# Substitutions in a minibinder against a nuclear transport factor 2 family protein

The target is a nuclear transport factor 2 family protein from Bacteroidota.

Target sequence: MDLQKNIERLLDMESIKNLRIRYTHALDSMHISEAITVFSADAFCQTDRDPWIGRNAIRQGLEKAFKDYDVENYGSYPFMHIVSNHLIEFKNDYQATGKCYLVDTVTQREKDEFPLLLLGVYIDEYEKINGQWLIIKSHLNVNWPERNY

Starting binder: GVKLKNGGYVSYMEFMYVYSETKMMIKKRLKDAKESKNVDEKEIKELKKLLEILEKAKKEKDLEEMKKLYNRFRDELPYV

Predicted structure:
């Protein structure tokens, strides 16, 4: 029967969900080297600028964003990423896609400033490589705000 | 919503986002200017004045002025 297959699919689904959970916890605790391990070695990652291709480019991009948003040089990580509503669709045993909601905030805002940075969706592609699920492609689709003023 | 200087309305979220992000973009540019190898005191003075102009625009609910500043600096901070 398919009980074993159903259990494996449920474990695969949890592994994929944990990619974004691990990413946000590692990133928001200043462990960028751990955060990038959710990506494949040559992963494509694009937010609102030119894409970052490969783990090294992704790491450098995240480190630069940390420096840029740490406008007072506190040395603390200036963001908190909240992910939810992770919809996953399997193409086969080794490939899947996902949509994961993101609420991104800036934690170094003053009390009379608004901490919300964006509301968006990670549009991800995943592969199981050597028994491990990884993000091979990611786009951030920003639902709010509109930056064209 | 927020009642604007020109008599229109905008959501609180939109108004405060434009203010808060613009403030942070100018501060980021100010940090870069202060840490520059060749510090330009005129640029630093101008950036500090732009922060004052931003604070005045917020108090007066002048979203048009805040948007001008936002657009001037909008490439300073990419999304993450």
């Amino acid at each position: 029967m398919d009980l074993q297959k159903n259990i494996e699919r449920l474990l695969d689904m949890e592994s994929i969900k944990n990619l974004r959970i691990r990413y946000t916890h590692a990133l928001d605790s200043m462990h960028i080297s751990e955060a990038i391990t959710v990506f494949s070695a040559d992963a494509f990652c694009q937010t609102d600028r030119d894409p970052w291709i490969g783990r090294n480019a992704i790491r450098q991009g995240l480190e630069k964003a940390f420096k840029d948003y740490d406008v007072e040089n506190y040395g603390s990580y200036p963001f908190m990423h909240i992910v939810s509503n992770h919809l996953i669709e399997f193409k086969n045993d080794y490939q899947a896609t996902g949509k994961c909601y993101l609420v991104d905030t800036v934690t170094q805002r003053e009390k009379d400033e608004f901490p919300l940075l964006l509301l968006g969706v990670y549009i991800d592609e995943y592969e199981k490589i050597n028994g491990q699920w990884l993000i091979i492609k990611s786009h951030l689709n920003v639902n709010w705000p509109e930056r064209n003023y | 919503g927020v009642k604007l200087k020109n008599g229109g309305y905008v959501s609180y979220m939109e108004f405060m986002y434009v203010y808060s992000e613009t403030k942070m973009m100018i501060k980021k540019r100010l940090k870069d200017a202060k840490e520059s190898k060749n510090v330009d005191e005129k640029e630093i003075k101008e950036l500090k004045k732009l922060l004052e102009i931003l604070e005045k625009a917020k108090k007066e609910k002048d979203l048009e002025e805040m948007k001008k500043l936002y657009n001037r600096f909008r490439d300073e901070l990419p999304y993450v």

All structures and binding outcomes here are predicted, and none is measured.

1. The first mutant carries Y17→E and Y79→D. Binder Y17, in helix 1, rests on target L117, W144 and P145, while Y79, in the C-terminal loop, lies against target D48, L117, L118, V142 and R147. The pair is computed to be unfavorable. E17 loses target L117, and D79 leaves the hydrophobic patch while staying near the like-charged target D48. Acids probably suit these nonpolar surfaces poorly.

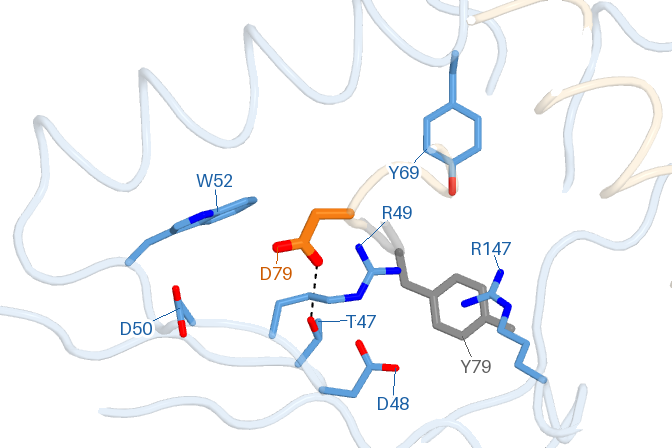
Y79→D near target D48, R49 and W52, with the old side chain gray, the new one orange and target residues blue. In every panel, a dashed line is a polar contact in that particular model; only those that persist from model to model count as bonds in the text.

2. K23→L replaces a helix 1 lysine salt-bridged to target E113, and K67→A shortens a helix 3 lysine touching target Y149. The result is computed to be unfavorable. Each new residue still touches its neighbor, but leucine cannot form the salt bridge, a plausible cost.

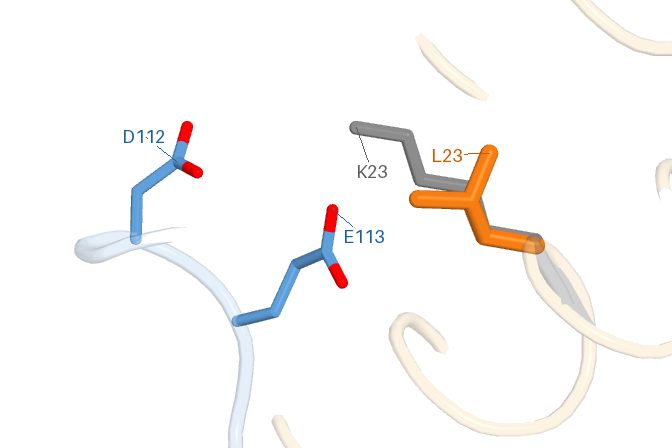
K23→L beside target D112 and E113.

3. L77→W and Y79→L alter the binder's loop, where L77 contacts target D68 and Y69, and Y79 fills the hydrophobic patch. This mutant is computed to be unfavorable. W77 adds hydrogen bonds, while L79 keeps the nonpolar contacts but loses hydrogen bonds to target T47 and R147. The smaller side chain may fill the patch less well, though either substitution could be responsible.

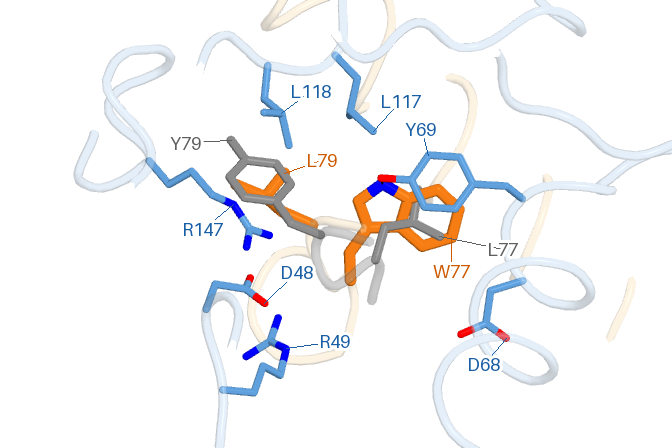
Y79→L and L77→W among target D68, Y69, L117, L118 and R147.

4. M13→F changes a helix 1 residue lying on target F114 and W144, and P78→V a loop residue against target R49. Together they are computed to be roughly neutral and are not kept. F13 loses target W144 while V78 gains target T47 and W52, so the effects may cancel.

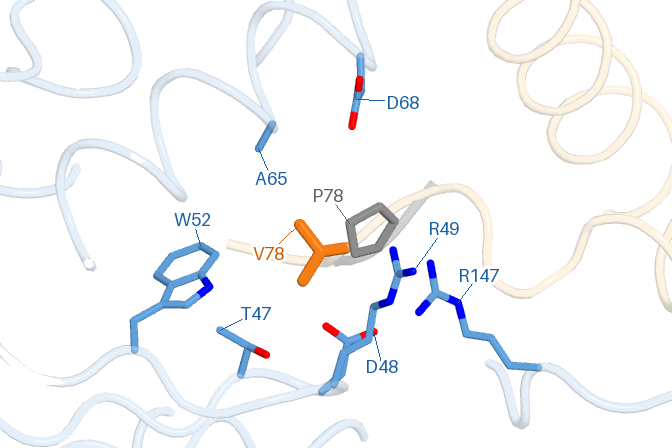
P78→V near target T47, R49 and W52.

5. K27→Y and K28→R fall in helix 1. Both lysines touch target V71, with K27 also pairing with target E72 and K28 contacting target D68. The combination is computed to be unfavorable. R28 keeps the surface contacts, but Y27 gives up the salt bridge, perhaps an important one on this acidic surface.

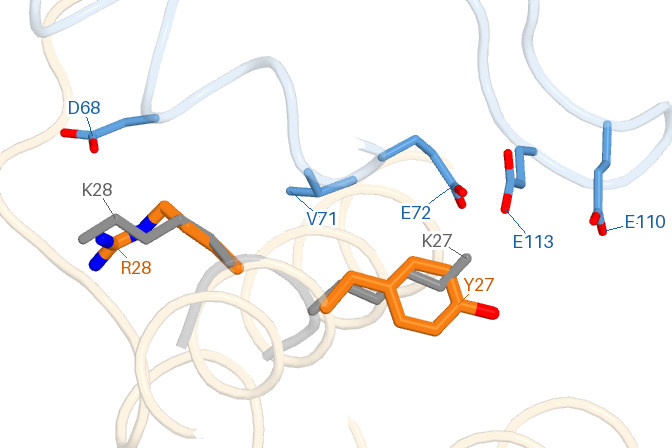
K28→R and K27→Y facing target D68, V71 and E72.

6. K28→P replaces the lysine against target D68 and V71, and Y79→F removes the hydroxyl from the ring beside target L117 and L118. The mutant is computed to be strongly unfavorable. No reliable bound arrangement emerges, so contacts cannot explain it. Proline lacks a backbone NH and may disrupt this stretch of helix 1.

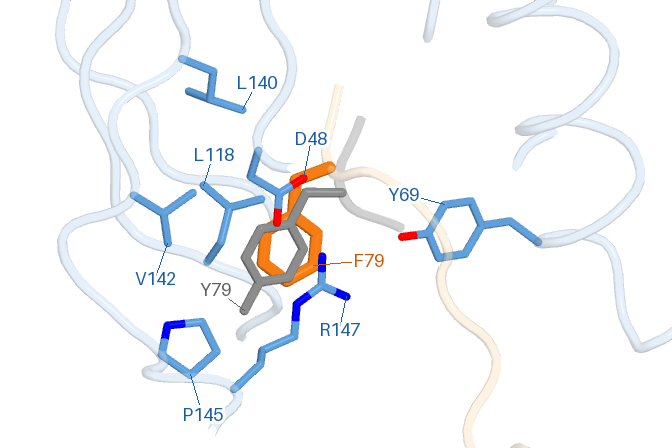
Y79→F with target L118, V142 and R147.

7. E55→D changes a helix 2 residue with no lasting target contact, and L77→V shortens the leucine on target D68 and Y69. These substitutions are computed to be unfavorable. V77 keeps those neighbors and adds a backbone hydrogen bond to target R49, while D55 stays clear of the target. The contacts offer no clear explanation.

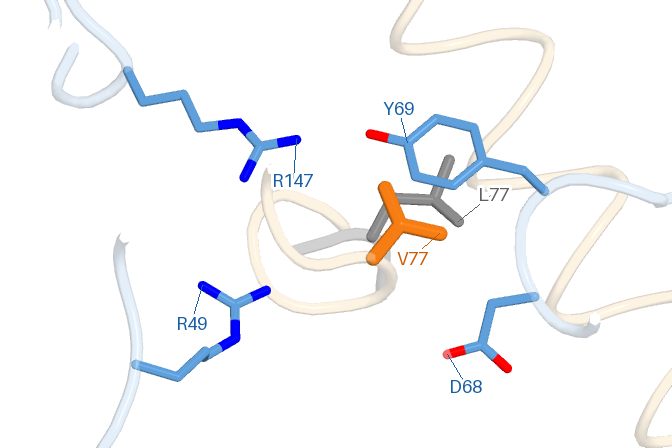
L77→V near target R49, D68 and Y69.

8. V18→P replaces a helix 1 valine touching target Y149. It is computed to be about neutral and is not kept. P18 holds the same contact as nearby interactions shift, so proline appears tolerable at this point in the helix.

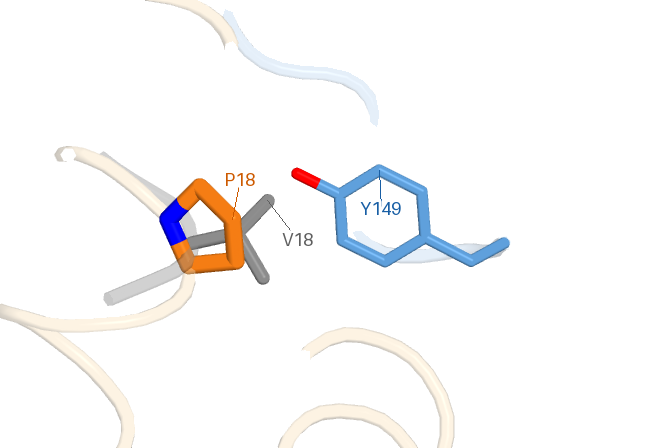
V18→P against target Y149.

9. Y79→F now comes alone, at the tyrosine that occupies the hydrophobic patch and hydrogen-bonds to target R147. The substitution is computed to be favorable, giving a new best design so far. F79 loses that bond, keeps its backbone bonds to target T47 and D48, and adds contact with target P145. A nonpolar ring probably suits the patch better. This also points to K28→P as the likely problem in mutant 6.

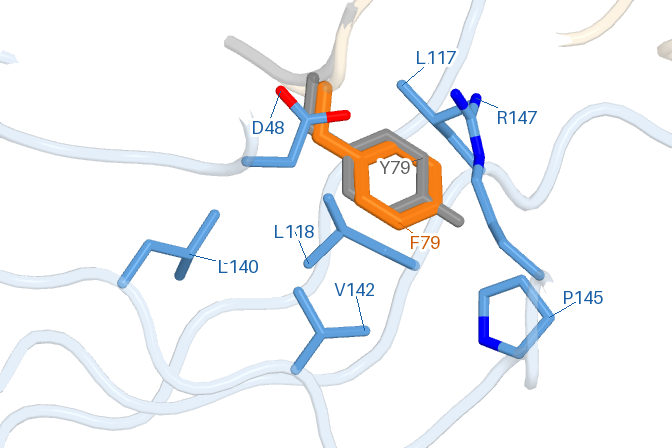
Y79→F among target L117, L118, V142, P145 and R147.

10. M24→F replaces a helix 1 methionine that touches target Y69, V71, V106, Q108 and R109. On the F79 background, it is computed to be unfavorable. The ring keeps target Y69 and V71 and reaches target Y77, but loses the rest, and binder E21 loses a hydrogen bond to target Y69. Phenylalanine may be too bulky or rigid here.

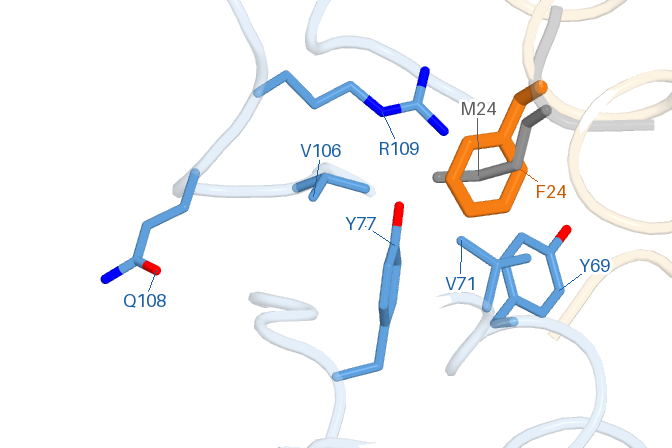
M24→F near target Y69, V71, Y77 and R109.

11. Y17→F alters the ring on target L117, W144 and P145, and L77→P replaces the leucine whose backbone bonds to target R49 and R147. The pair is computed to be unfavorable. F17 trades target L117 for Y149, P77 loses the bond to target R49, and binder S20 loses several contacts. Any of these shifts could contribute.

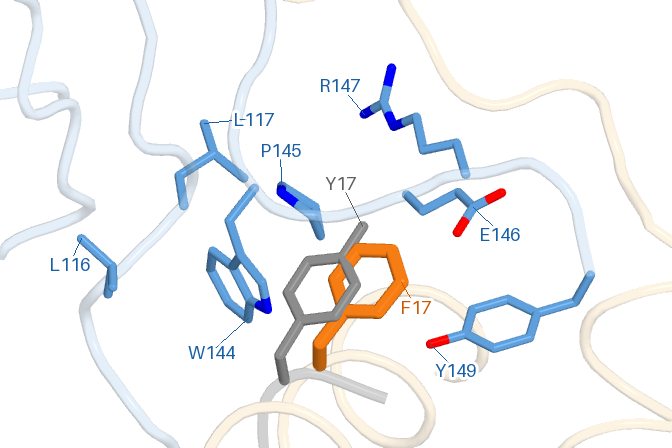
Y17→F beside target L117, W144, P145 and Y149.

12. E21→V and K31→Q replace charged residues in helix 1. E21 forms salt bridges with target R109 and R147, and K31 hydrogen-bonds to target N73 and the backbone of target K67 and D70. The outcome is computed to be strongly unfavorable. V21 makes no lasting contact and Q31 retains only target V71, suggesting that the lost polar interactions matter.

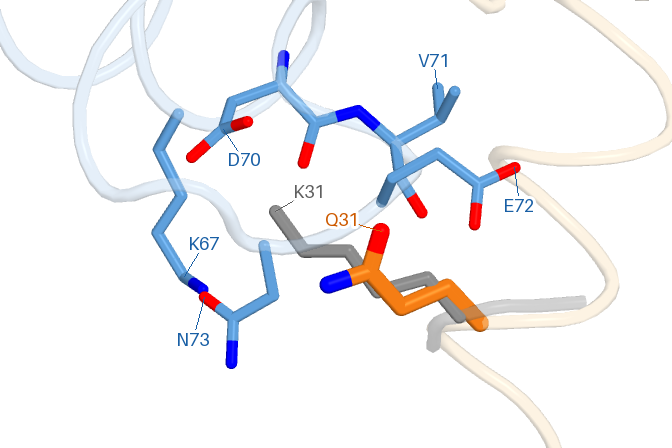
K31→Q near target K67, D70, V71 and N73.

13. Y17→W enlarges the ring on target L117, W144 and P145, and P78→Q replaces the proline against target R49. This mutant is computed to be favorable and becomes the best design so far. W17 keeps its neighbors, reaches target R147 and hydrogen-bonds to the backbone of target L117. Q78 hydrogen-bonds to target T47 and touches target W52. Each seems to combine wider contact with a well-placed polar group, though their effects are not separated.

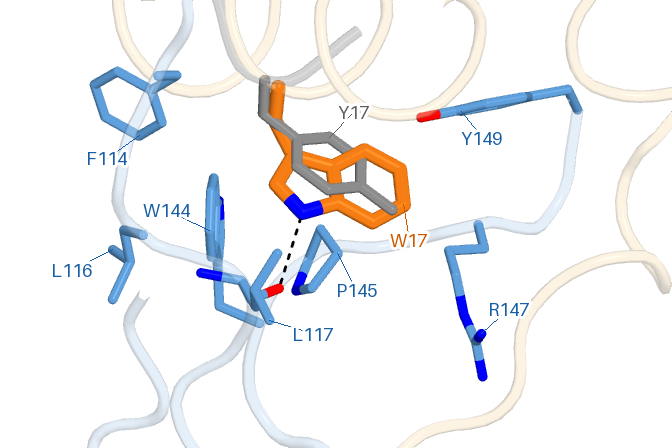
Y17→W among target L117, W144, P145 and R147.

14. R74→Q and L77→Y lie in the binder's loop. R74 hydrogen-bonds to target R49 and the backbone of target R147, while L77 rests on target D68 and Y69. The pair is computed to be unfavorable. Q74 exchanges the bond to target R147 for another to R49, and Y77 keeps the leucine's neighbors. Binder K28 also loses its salt bridge to target D68, but the cause remains uncertain.

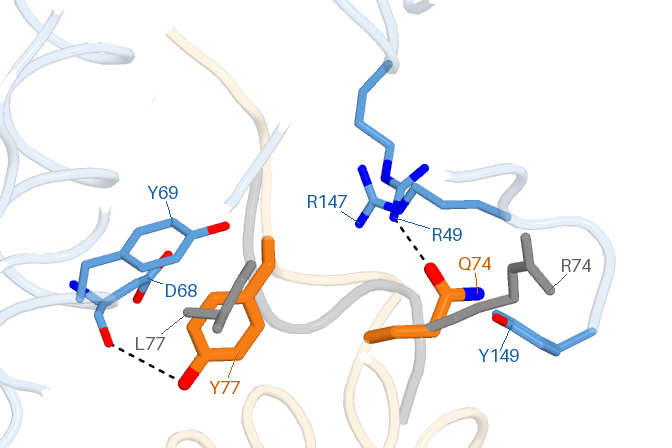
L77→Y and R74→Q near target R49, D68, Y69 and R147.

15. M24→L replaces the methionine now touching target Y69, V71 and Y77, and K31→R the lysine bonded to the backbone of target K67 and D70. Together they are computed to be favorable, and both join the best design so far. L24 keeps target Y69 and V71, while R31 preserves the hydrogen bonds and also rests against target K67. A compact leucine or arginine's broader contact could account for the gain.

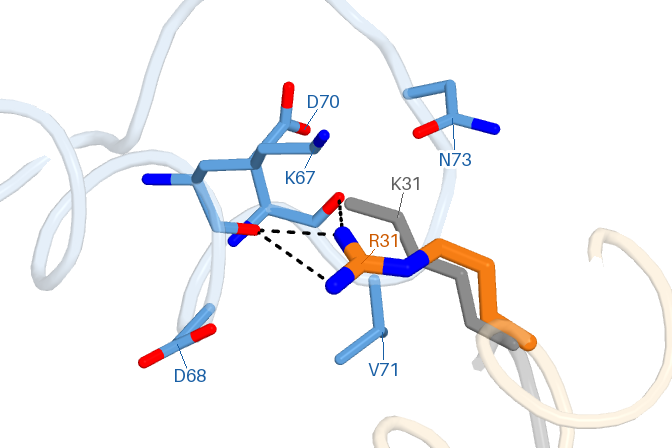
K31→R beside target K67, D70 and V71.

16. E21→L removes the glutamate paired with target R109, and K58→H replaces a helix 2 lysine paired with target D112. The mutant is computed to be strongly unfavorable. L21 only grazes target L117, and H58 hardly reaches target D112. As in mutant 12, a large predicted penalty accompanies the loss of E21, suggesting that its charge matters, although it is never changed alone.

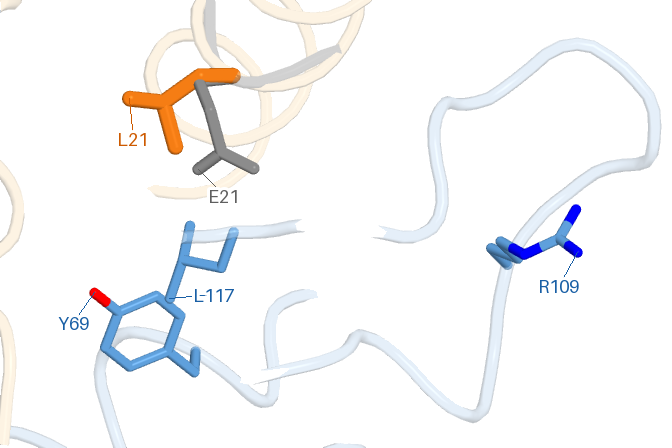
E21→L near target Y69, R109 and L117.

17. M13→R replaces the methionine on target F114 and W144, and L77→F the leucine on target D68 and Y69. This combination is computed to be strongly unfavorable. Both new side chains keep those neighbors, so the contacts explain little. Placing a charge against the target's aromatic rings may be costly, and binder D75 loses its salt bridge to target R49.

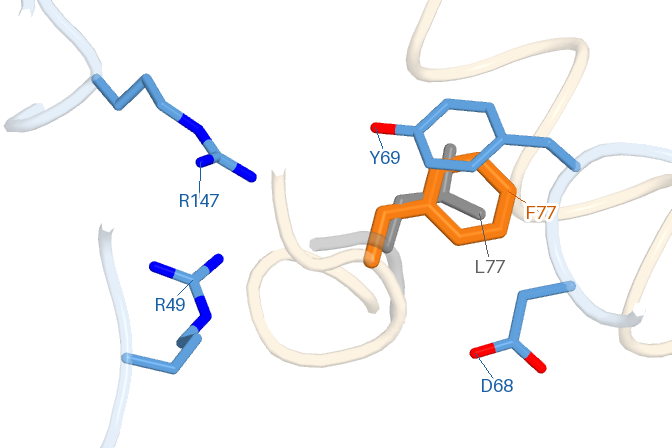
L77→F near target R49, D68, Y69 and R147.

18. E14→D shortens a helix 1 glutamate that brushes target W144 and Y149, and K23→R replaces the lysine paired with target E110, D112 and E113. The pair is computed to be roughly neutral and is not kept. D14 hydrogen-bonds to target W144, and R23 retains the salt bridges to target E110 and E113. Conserving both charges probably limits the effect.

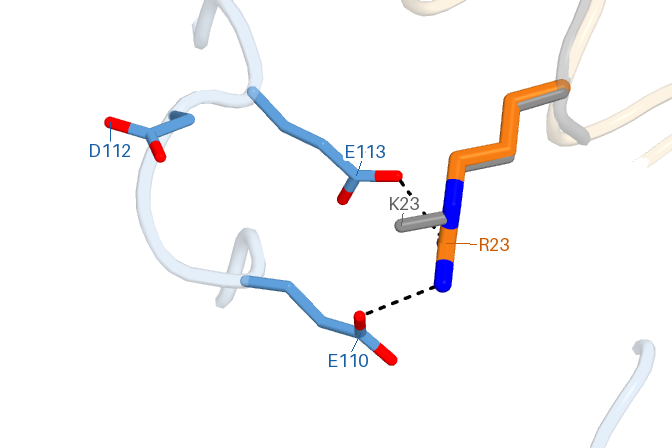
K23→R facing target E110, D112 and E113.

The best design overall is mutant 15, carrying Y17→W, M24→L, K31→R, P78→Q and Y79→F. It is computed to be far more favorable than the start, with a confidently predicted interface.

Final binder: GVKLKNGGYVSYMEFMWVYSETKLMIKKRLRDAKESKNVDEKEIKELKKLLEILEKAKKEKDLEEMKKLYNRFRDELQFV

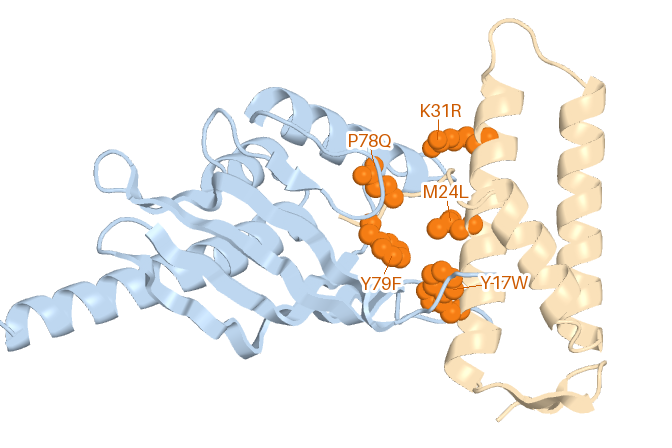
The final complex, with the target pale blue, the binder pale orange and side chains that differ from the start as orange spheres.

The predictions favor a binder that engages this target through helix 1 and the C-terminal loop. The clearest preference is phenylalanine at binder position 79, against target L117, L118, L140 and V142. Tryptophan at 17 suits the surface around target W144 and P145, and an aliphatic side chain at 24 suits target Y69 and V71. Polar contacts surround these anchors: an acid at binder 21 for target R109, positive charges at 23, 27 and 58 for the acidic target loop from E110 to E113, arginine at 31 for the backbone of target K67 and D70, and glutamine at 78 for target T47.

The predictions disfavor phenylalanine at binder 24 and proline at 28. Acids at 17 and 79, arginine at 13 and nonpolar residues at 21 also look best avoided, and every mutant replacing binder L77 is computed to be unfavorable. Apart from positions 18, 24 and 79, all of this evidence comes from paired substitutions, so individual preferences remain tentative.